# Shaping a nanobody against YbiA

The target is the bacterial N-glycosidase YbiA: MSNTISYFKGNYRWLSNFERCQIYYNGVMYQCVESAYQAQKTVNEKVRWIFSNLDGREAKALGQEIHVRNDWEEVKLDVMHDLIWIKFNIPRFKQLLLATGDMEIIEGNYWGDTFWGVYRGTGENHLGKIIMDIREEIVEETKVKEDA

The starting nanobody, numbered sequentially along its chain: QVQLQESGGGLVQAGGSLRLSCAASGRTRFIRITGWFRQAPGKEREFVAAITNRVSDSKYVDSVKGRFTISRDNSKNTVYLEMNSLKPEDTAVYYCGADNNVNVPIGEPESYDYWGQGTQVTVSS

Predicted structure:
Amino acid sequence: MSNTISYFKGNYRWLSNFERCQIYYNGVMYQCVESAYQAQKTVNEKVRWIFSNLDGREAKALGQEIHVRNDWEEVKLDVMHDLIWIKFNIPRFKQLLLATGDMEIIEGNYWGDTFWGVYRGTGENHLGKIIMDIREEIVEETKVKEDA
Amino acid sequence: QVQLQESGGGLVQAGGSLRLSCAASGRTRFIRITGWFRQAPGKEREFVAAITNRVSDSKYVDSVKGRFTISRDNSKNTVYLEMNSLKPEDTAVYYCGADNNVNVPIGEPESYDYWGQGTQVTVSS
């Protein structure tokens, strides 16, 4: 068996930001991580609320058309980190993530994303790194509760 | 475990200012939200302001908007509440609360797992 998850497909589809799960963030309930993420590109609450009705594909498309907040490039990693934390504290997803043990997690892709993932062996894999960091945080949180 | 310590309370004349601090210690890397609440004698603990630790988004109860500012020092595990134009009705014990999740109703005390001991703010006429 591989020590590396290389694509969020098949048995690992649950790692995808497009996987449906309830994400409550900043007062709005979203259908998946991607919808919540795209909504945070604006500070306008009415526009954010529109994203609550969108699946990940629709949200990504709308996110390319809205006016993006001036500090987006400064906050987008932190936004993603908060959203991934929310997702993997949902019991089903937490259990799946913990079952990966210490496997390397890489968001491989075919569309050329080298910031969030890896394309043709190249990329920063920020999404995979966030997921692995949160896996570690969950393990550490569990140890704190057991020691108390 | 996370420990929270408020400081900066005291007695001040109406129209004055105070700056409260909420210093966190212990396993602080897991904190994702910090809130300020206040409780006057005989009343329930009420929401004042909250800030998210990673993104630094802030929210306020309407009665303090424009007068109070919540902020976070990225390097010190400390959240501040700058209180200006203080009124007698702001008199209360001020508590900071913290939680590991941002997906909670931020105005509800039950959303916060960790609490400080409180600091008294008294605003005289």
């Amino acid at each position: 068996m591989s020590n590396t998850i290389s694509y969020f497909k098949g048995n690992y589809r649950w790692l995808s930001n497009f996987e449906r799960c309830q994400i409550y963030y900043n007062g709005v309930m979203y259908q998946c991580v991607e919808s919540a993420y795209q909504a945070q590109k604006t500070v306008n609450e009415k526009v954010r609320w529109i994203f609550s009705n969108l699946d990940g594909r629709e949200a990504k498309a709308l996110g390319q058309e809205i006016h993006v907040r001036n500090d987006w490039e400064e906050v987008k990693l932190d936004v993603m980190h908060d959203l991934i934390w929310i997702k993997f504290n949902i019991p089903r997803f937490k259990q799946l993530l913990l079952a990966t043990g210490d496997m390397e997690i890489i968001e491989g892709n075919y569309w050329g994303d080298t910031f969030w993932g890896v394309y043709r062996g190249t990329g920063e894999n920020h999404l995979g790194k966030i997921i692995m960091d949160i896996r570690e945080e969950i393990v550490e949180e569990t140890k704190v509760k057991e020691d108390a | 475990q996370v420990q929270l310590q408020e400081s900066g309370g005291g007695l001040v004349q109406a129209g004055g200012s105070l700056r409260l601090s909420c210093a966190a210690s212990g396993r602080t890397r897991f904190i994702r939200i910090t809130g300020w609440f206040r409780q006057a004698p005989g009343k329930e603990r009420e929401f004042v302001a909250a800030i998210t630790n990673r993104v630094s988004d802030s929210k306020y109860v309407d009665s303090v908007k424009g007068r109070f500012t919540i902020s976070r020092d990225n390097s010190k595990n400390t959240v501040y509440l700058e209180m200006n134009s203080l009124k007698p009705e702001d008199t209360a014990v001020y508590y900071c609360g913290a939680d590991n999740n941002v997906n909670v109703p931020i105005g509800e005390p039950e959303s916060y797992d960790y609490w400080g001991q409180g600091t008294q703010v008294t605003v005289s006429s």

Every structure and binding verdict here is computed, not measured.

## CDR1 and CDR2 at the acidic surface

The binder's Arg29 forms salt bridges with target Glu137 and Glu140, its Phe30 lies against the same glutamates, and its Val55 rests on target Asp78 and Val79. What does Arg29His + Phe30Leu + Val55Leu do?

Result: Predicted binding is far weaker, so the starting design remains the incumbent, the best so far. The mutant has no reliable pose. Losing a positive charge beside the glutamates may contribute, but no single mutation can be blamed.

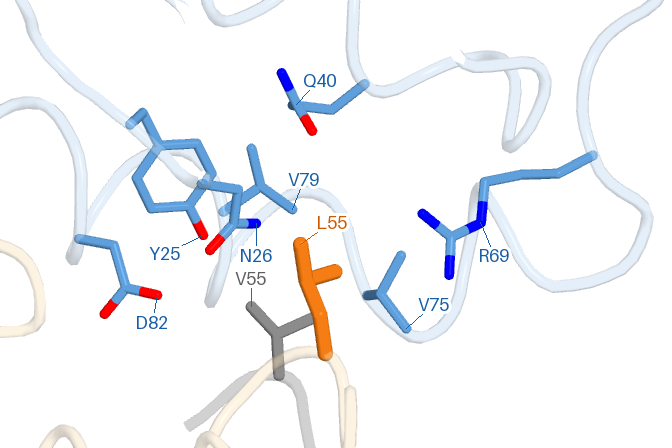
Val55Leu near target Val75, Val79 and Asp82, with the old side chain gray, the new one orange and target residues blue. Only one of the repeated predictions is pictured each time, with dashes for its possible hydrogen bonds; only those that persist from model to model count as bonds in the text.

The binder's Lys59 pairs with target Glu45. How does Lys59His fare?

Result: It comes out about level in the prediction and is not kept. His59 packs against and hydrogen-bonds to target Asn26, perhaps offsetting the lost salt bridge, though contacts also shift elsewhere.

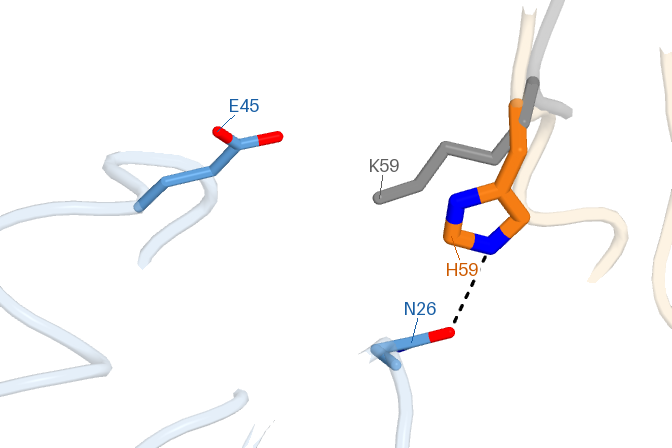
Lys59His with target Asn26 and Glu45.

What about Arg29Tyr + Phe30Tyr + Lys59Arg, which places tyrosines at the contacts with target Glu137 and Glu140 and keeps a positive charge opposite target Glu45?

Result: The mutant falls far behind in the prediction and cannot be placed with confidence. Tyrosine cannot replace arginine's charge, which is one possible cause.

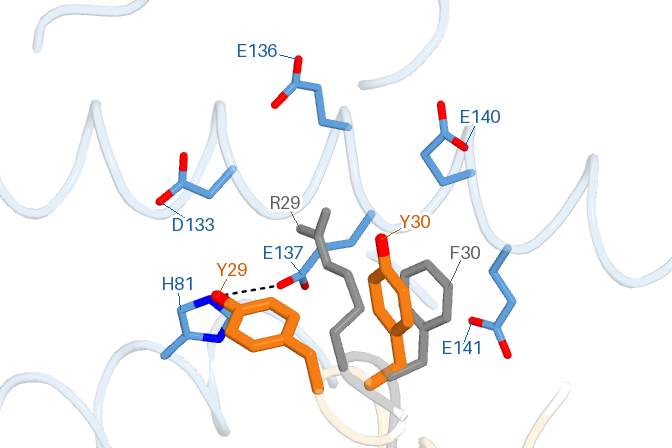
Phe30Tyr and Arg29Tyr near target Glu137, Glu140 and Glu141.

Threonine is about the size of valine. What does Val55Thr alone do to the contact with target Asp78 and Val79?

Result: By the model, this mutant is much less likely to bind, and Val55 stays. A hydroxyl in place of a methyl seems costly in this design, but there is no dependable pose to show why.

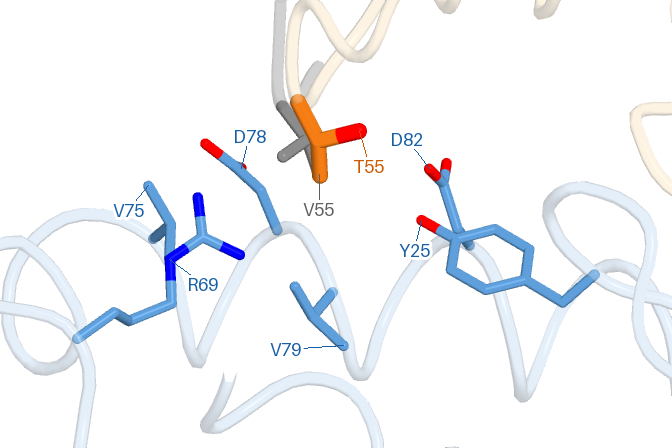
Val55Thr among target Val75, Asp78 and Val79.

## The loops around target Ile86 and Asp78

In CDR3, the binder's Asn103 sits against target Tyr24 and Ile86. How do these largely nonpolar neighbours receive Asn103Leu?

Result: Predicted binding is much weaker, with no trustworthy pose. Asparagine may support a loop shape that leucine does not.

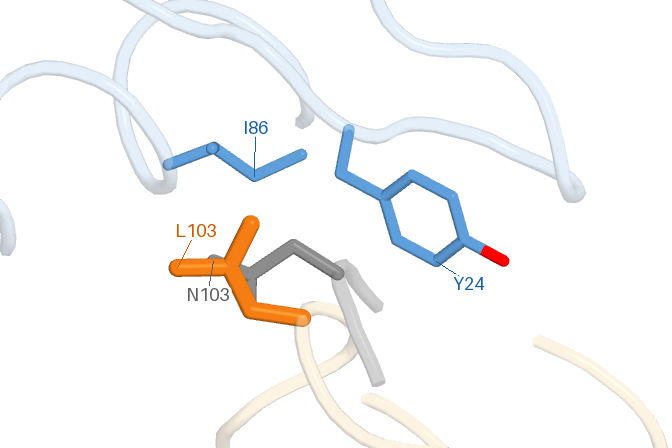
Asn103Leu beside target Tyr24 and Ile86.

The binder's Arg54 lies along target Asp78, His81 and Asp82, forming a salt bridge with Asp78. What follows from Arg54Leu?

Result: The prediction puts it far behind the incumbent and leaves its placement uncertain. As this is a lone mutation, it suggests that the acidic patch needs arginine's charge, its reach, or both.

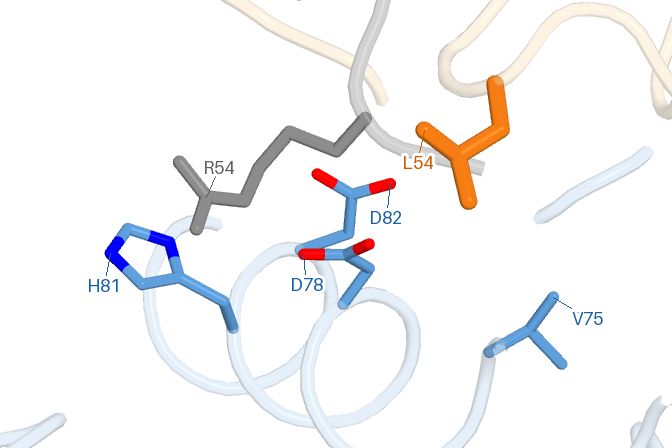
Arg54Leu, overlaid on the earlier design's pose, with target Asp78, His81 and Asp82.

The binder's Arg27 pairs with target Glu140 and touches Val144, while its Arg29 and Arg54 make the salt bridges already described. What happens with Arg27Asn + Arg29Val + Arg54Glu?

Result: Binding becomes far less likely, by the model, and no convincing complex emerges. Removing positive charges and adding a negative one probably works against so acidic a surface.

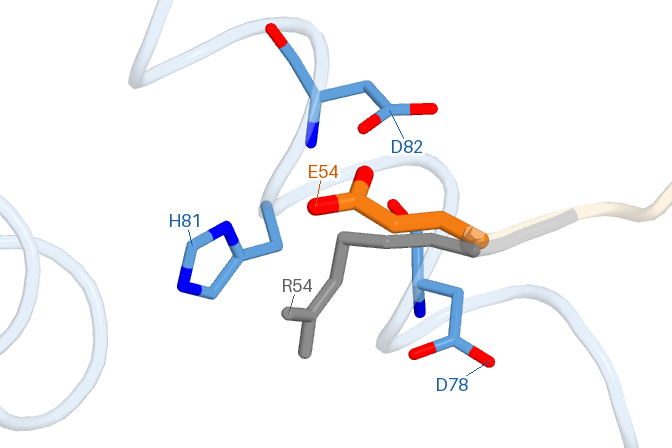
Arg54Glu, superimposed on the earlier design's pose, near target Asp78, His81 and Asp82.

The binder's Asp57 hydrogen-bonds to target Asn26 and pairs with Arg69, and its Val102 nestles against target Tyr25 and Ile86. Where does Asp57Ser + Val102Ser land?

Result: It lands far behind in the prediction, without a reliable pose, so the starting design is still the incumbent. Serine offers neither aspartate's charge nor valine's nonpolar surface, and either loss could matter.

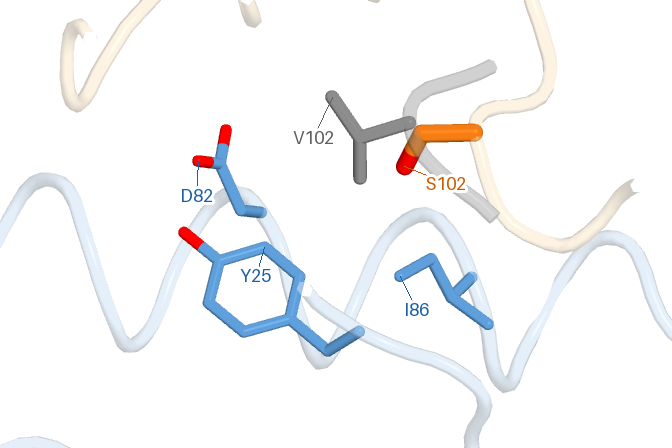
Val102Ser with target Tyr25, Asp82 and Ile86.

## Around target Tyr24, Tyr25 and Asn26

The binder's Val104 only grazes target Tyr24. Does the extra carbon of Val104Ile matter?

Result: The mutant comes out ahead in the prediction and becomes the incumbent. Ile104 makes no consistent contact with the target, so the contacts do not explain the gain.

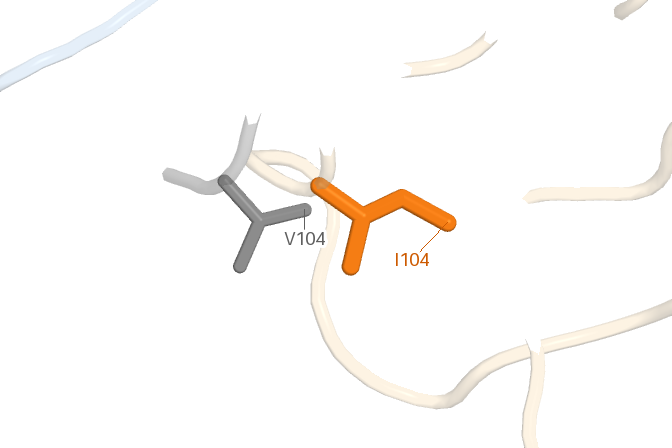
Val104Ile, with no target residue near enough to draw.

In this incumbent, Asp57 just brushes target Asn26 and Arg69, and the binder's Thr52 and Pro105 have no steady partners across the interface. What does Thr52Leu + Asp57Glu + Pro105Glu bring?

Result: Predicted binding is stronger, and all three mutations are carried forward. Leu52 packs against target Tyr25, Glu57 hydrogen-bonds to target Asn26 and forms salt bridges with Arg48 and Arg69, and Glu105 hydrogen-bonds to target Tyr24. The binder's Lys59 also gains a hydrogen bond to the backbone of target Asn26. Glutamate's longer reach plausibly helps at position 57, but the credit cannot be divided.

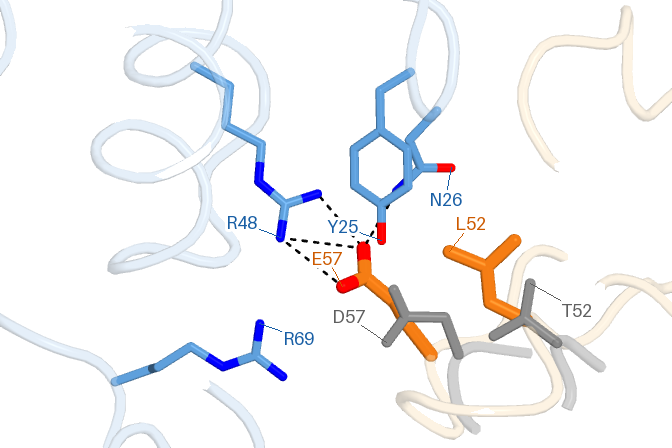
Asp57Glu and Thr52Leu with target Tyr25, Asn26, Arg48 and Arg69.

The binder's Val55 still rests on target Asp78 and Val79. What if Val55Tyr puts a ring there?

Result: The mutant is far less likely to bind, by the model, and is dropped. Tyr55 hydrogen-bonds to target Tyr25 and Asn26 and lies against Tyr25, Val75, Asp78 and Val79. However, the binder's Leu52 loses target Tyr25, and its Arg54 loses both the salt bridge to target Asp78 and its packing on Asp82. The ring seems to make its contacts at its neighbours' expense.

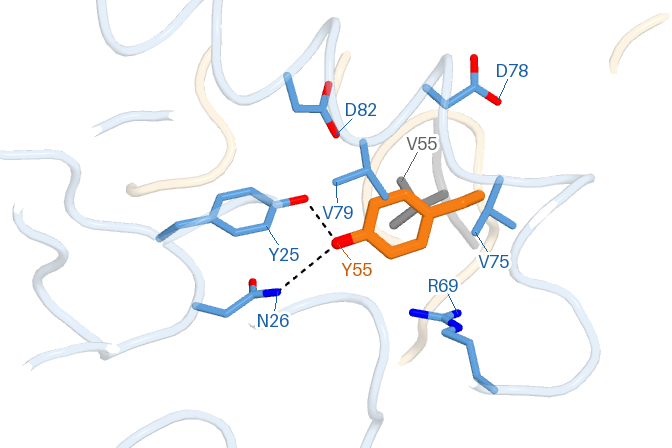
Val55Tyr amid target Tyr25, Asn26, Val75, Asp78 and Val79.

## Along the target's helices

The binder's Phe30 leans on target Glu137 and Glu140. What comes of removing its ring with Phe30Ser?

Result: Binding is more likely, by the model, and Ser30 joins the incumbent. It only skims target Glu137 and Glu141. A small polar residue may suit this charged surface better than a bulky nonpolar one. The earlier leucine and tyrosine here came with the loss of Arg29, so they offer no clean comparison.

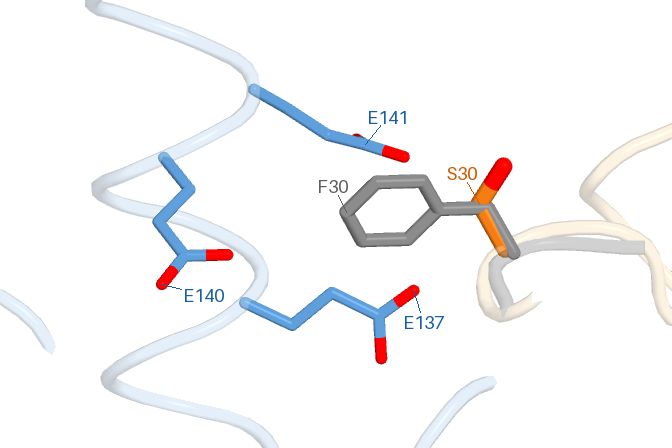
Phe30Ser near target Glu137, Glu140 and Glu141.

The binder's Asn100 has a backbone hydrogen bond with target Trp85 and also hydrogen-bonds to target Glu141. How does Asn100Thr compare?

Result: It trails far behind in the prediction, and Asn100 stays. Thr100 keeps the backbone bond but loses the one to Glu141. The binder's Asn101 loses its hydrogen bond to target Trp85, and its Glu105 no longer packs against target Tyr24, although its Arg27 regains a salt bridge with target Glu140. The shorter, branched side chain may unsettle CDR3.

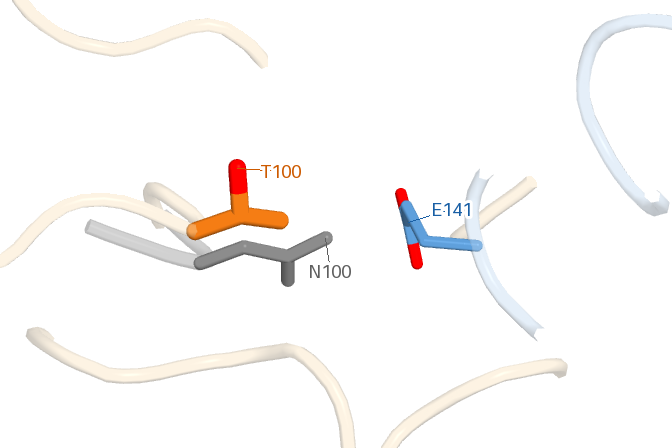
Asn100Thr beside target Glu141.

With the binder's Val55 on target Asp78 and Val79, and its Ser111 making no lasting contact, what does Val55Thr + Ser111Asn do?

Result: Predicted binding is stronger, and this mutant takes over as incumbent. Thr55 touches target Val75 as well as Asp78 and Val79, while Asn111 finds no steady partner. Val55Thr alone falls far behind in the starting design, so the difference presumably lies in the mutations adopted since, in Asn111, or in both. A verdict on a mutation holds only for the sequence around it.

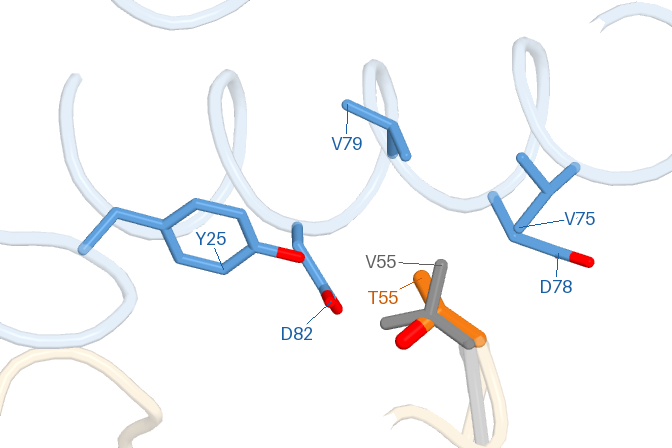
Val55Thr with target Val75, Asp78 and Val79.

The binder's Asn101 hydrogen-bonds to target Trp85, its Val102 contacts target Tyr25, Asp82 and Ile86, and its Asn103 lies on target Tyr24 and Ile86. What is the effect of Asn101Asp + Val102Leu + Asn103Gly?

Result: The incumbent stands, as predicted binding is far weaker. Asp101 has no stable contact, Leu102 keeps target Asp82 and Ile86 but loses Tyr25, and Gly103 hardly reaches the target. The binder's Glu105 also stops packing on target Tyr24. CDR3 probably loses its close fit to these aromatic residues, though no one mutation is isolated.

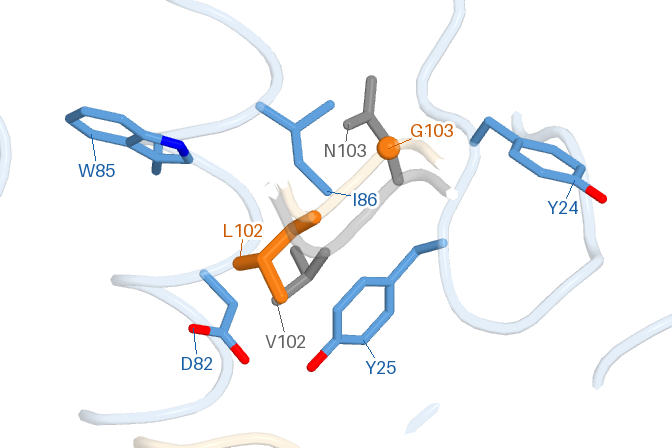
Val102Leu and Asn103Gly with target Tyr24, Tyr25, Trp85 and Ile86.

## The whole interface

The best design carries Phe30Ser + Thr52Leu + Val55Thr + Asp57Glu + Val104Ile + Pro105Glu + Ser111Asn. It comes out far ahead of the start in the prediction, with a confidently modelled interface.

Its sequence: QVQLQESGGGLVQAGGSLRLSCAASGRTRSIRITGWFRQAPGKEREFVAAILNRTSESKYVDSVKGRFTISRDNSKNTVYLEMNSLKPEDTAVYYCGADNNVNIEIGEPENYDYWGQGTQVTVSS

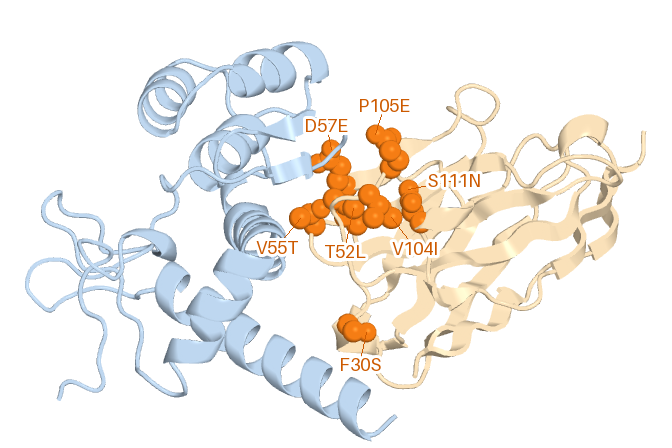
The final complex, with the target pale blue, the binder pale orange and side chains that differ from the start as orange spheres.

What, then, does YbiA want from a binder? The predictions favor positive charge facing its acidic helices: Arg54 at target Asp78, Arg29 at target Glu140 and Arg32 at target Glu137. Of these, only Arg54 is tested alone.

In CDR3, they favor keeping Asn100 and Asn101 for hydrogen bonds to target Trp85, with compact Val102 and Asn103 against target Tyr24, Tyr25 and Ile86. Favored as a group are nonpolar Leu52 on target Tyr25, long acidic Glu57 at target Arg48 and Arg69, and Glu105 at target Tyr24. Binder position 30 does well with a small polar residue, and position 55 with valine or, depending on the rest of the sequence, threonine.

The predictions argue against stripping arginines from the acidic face, crowding binder position 55 with a ring, and replacing the CDR3 asparagines, even where a nonpolar side chain looks like a natural match.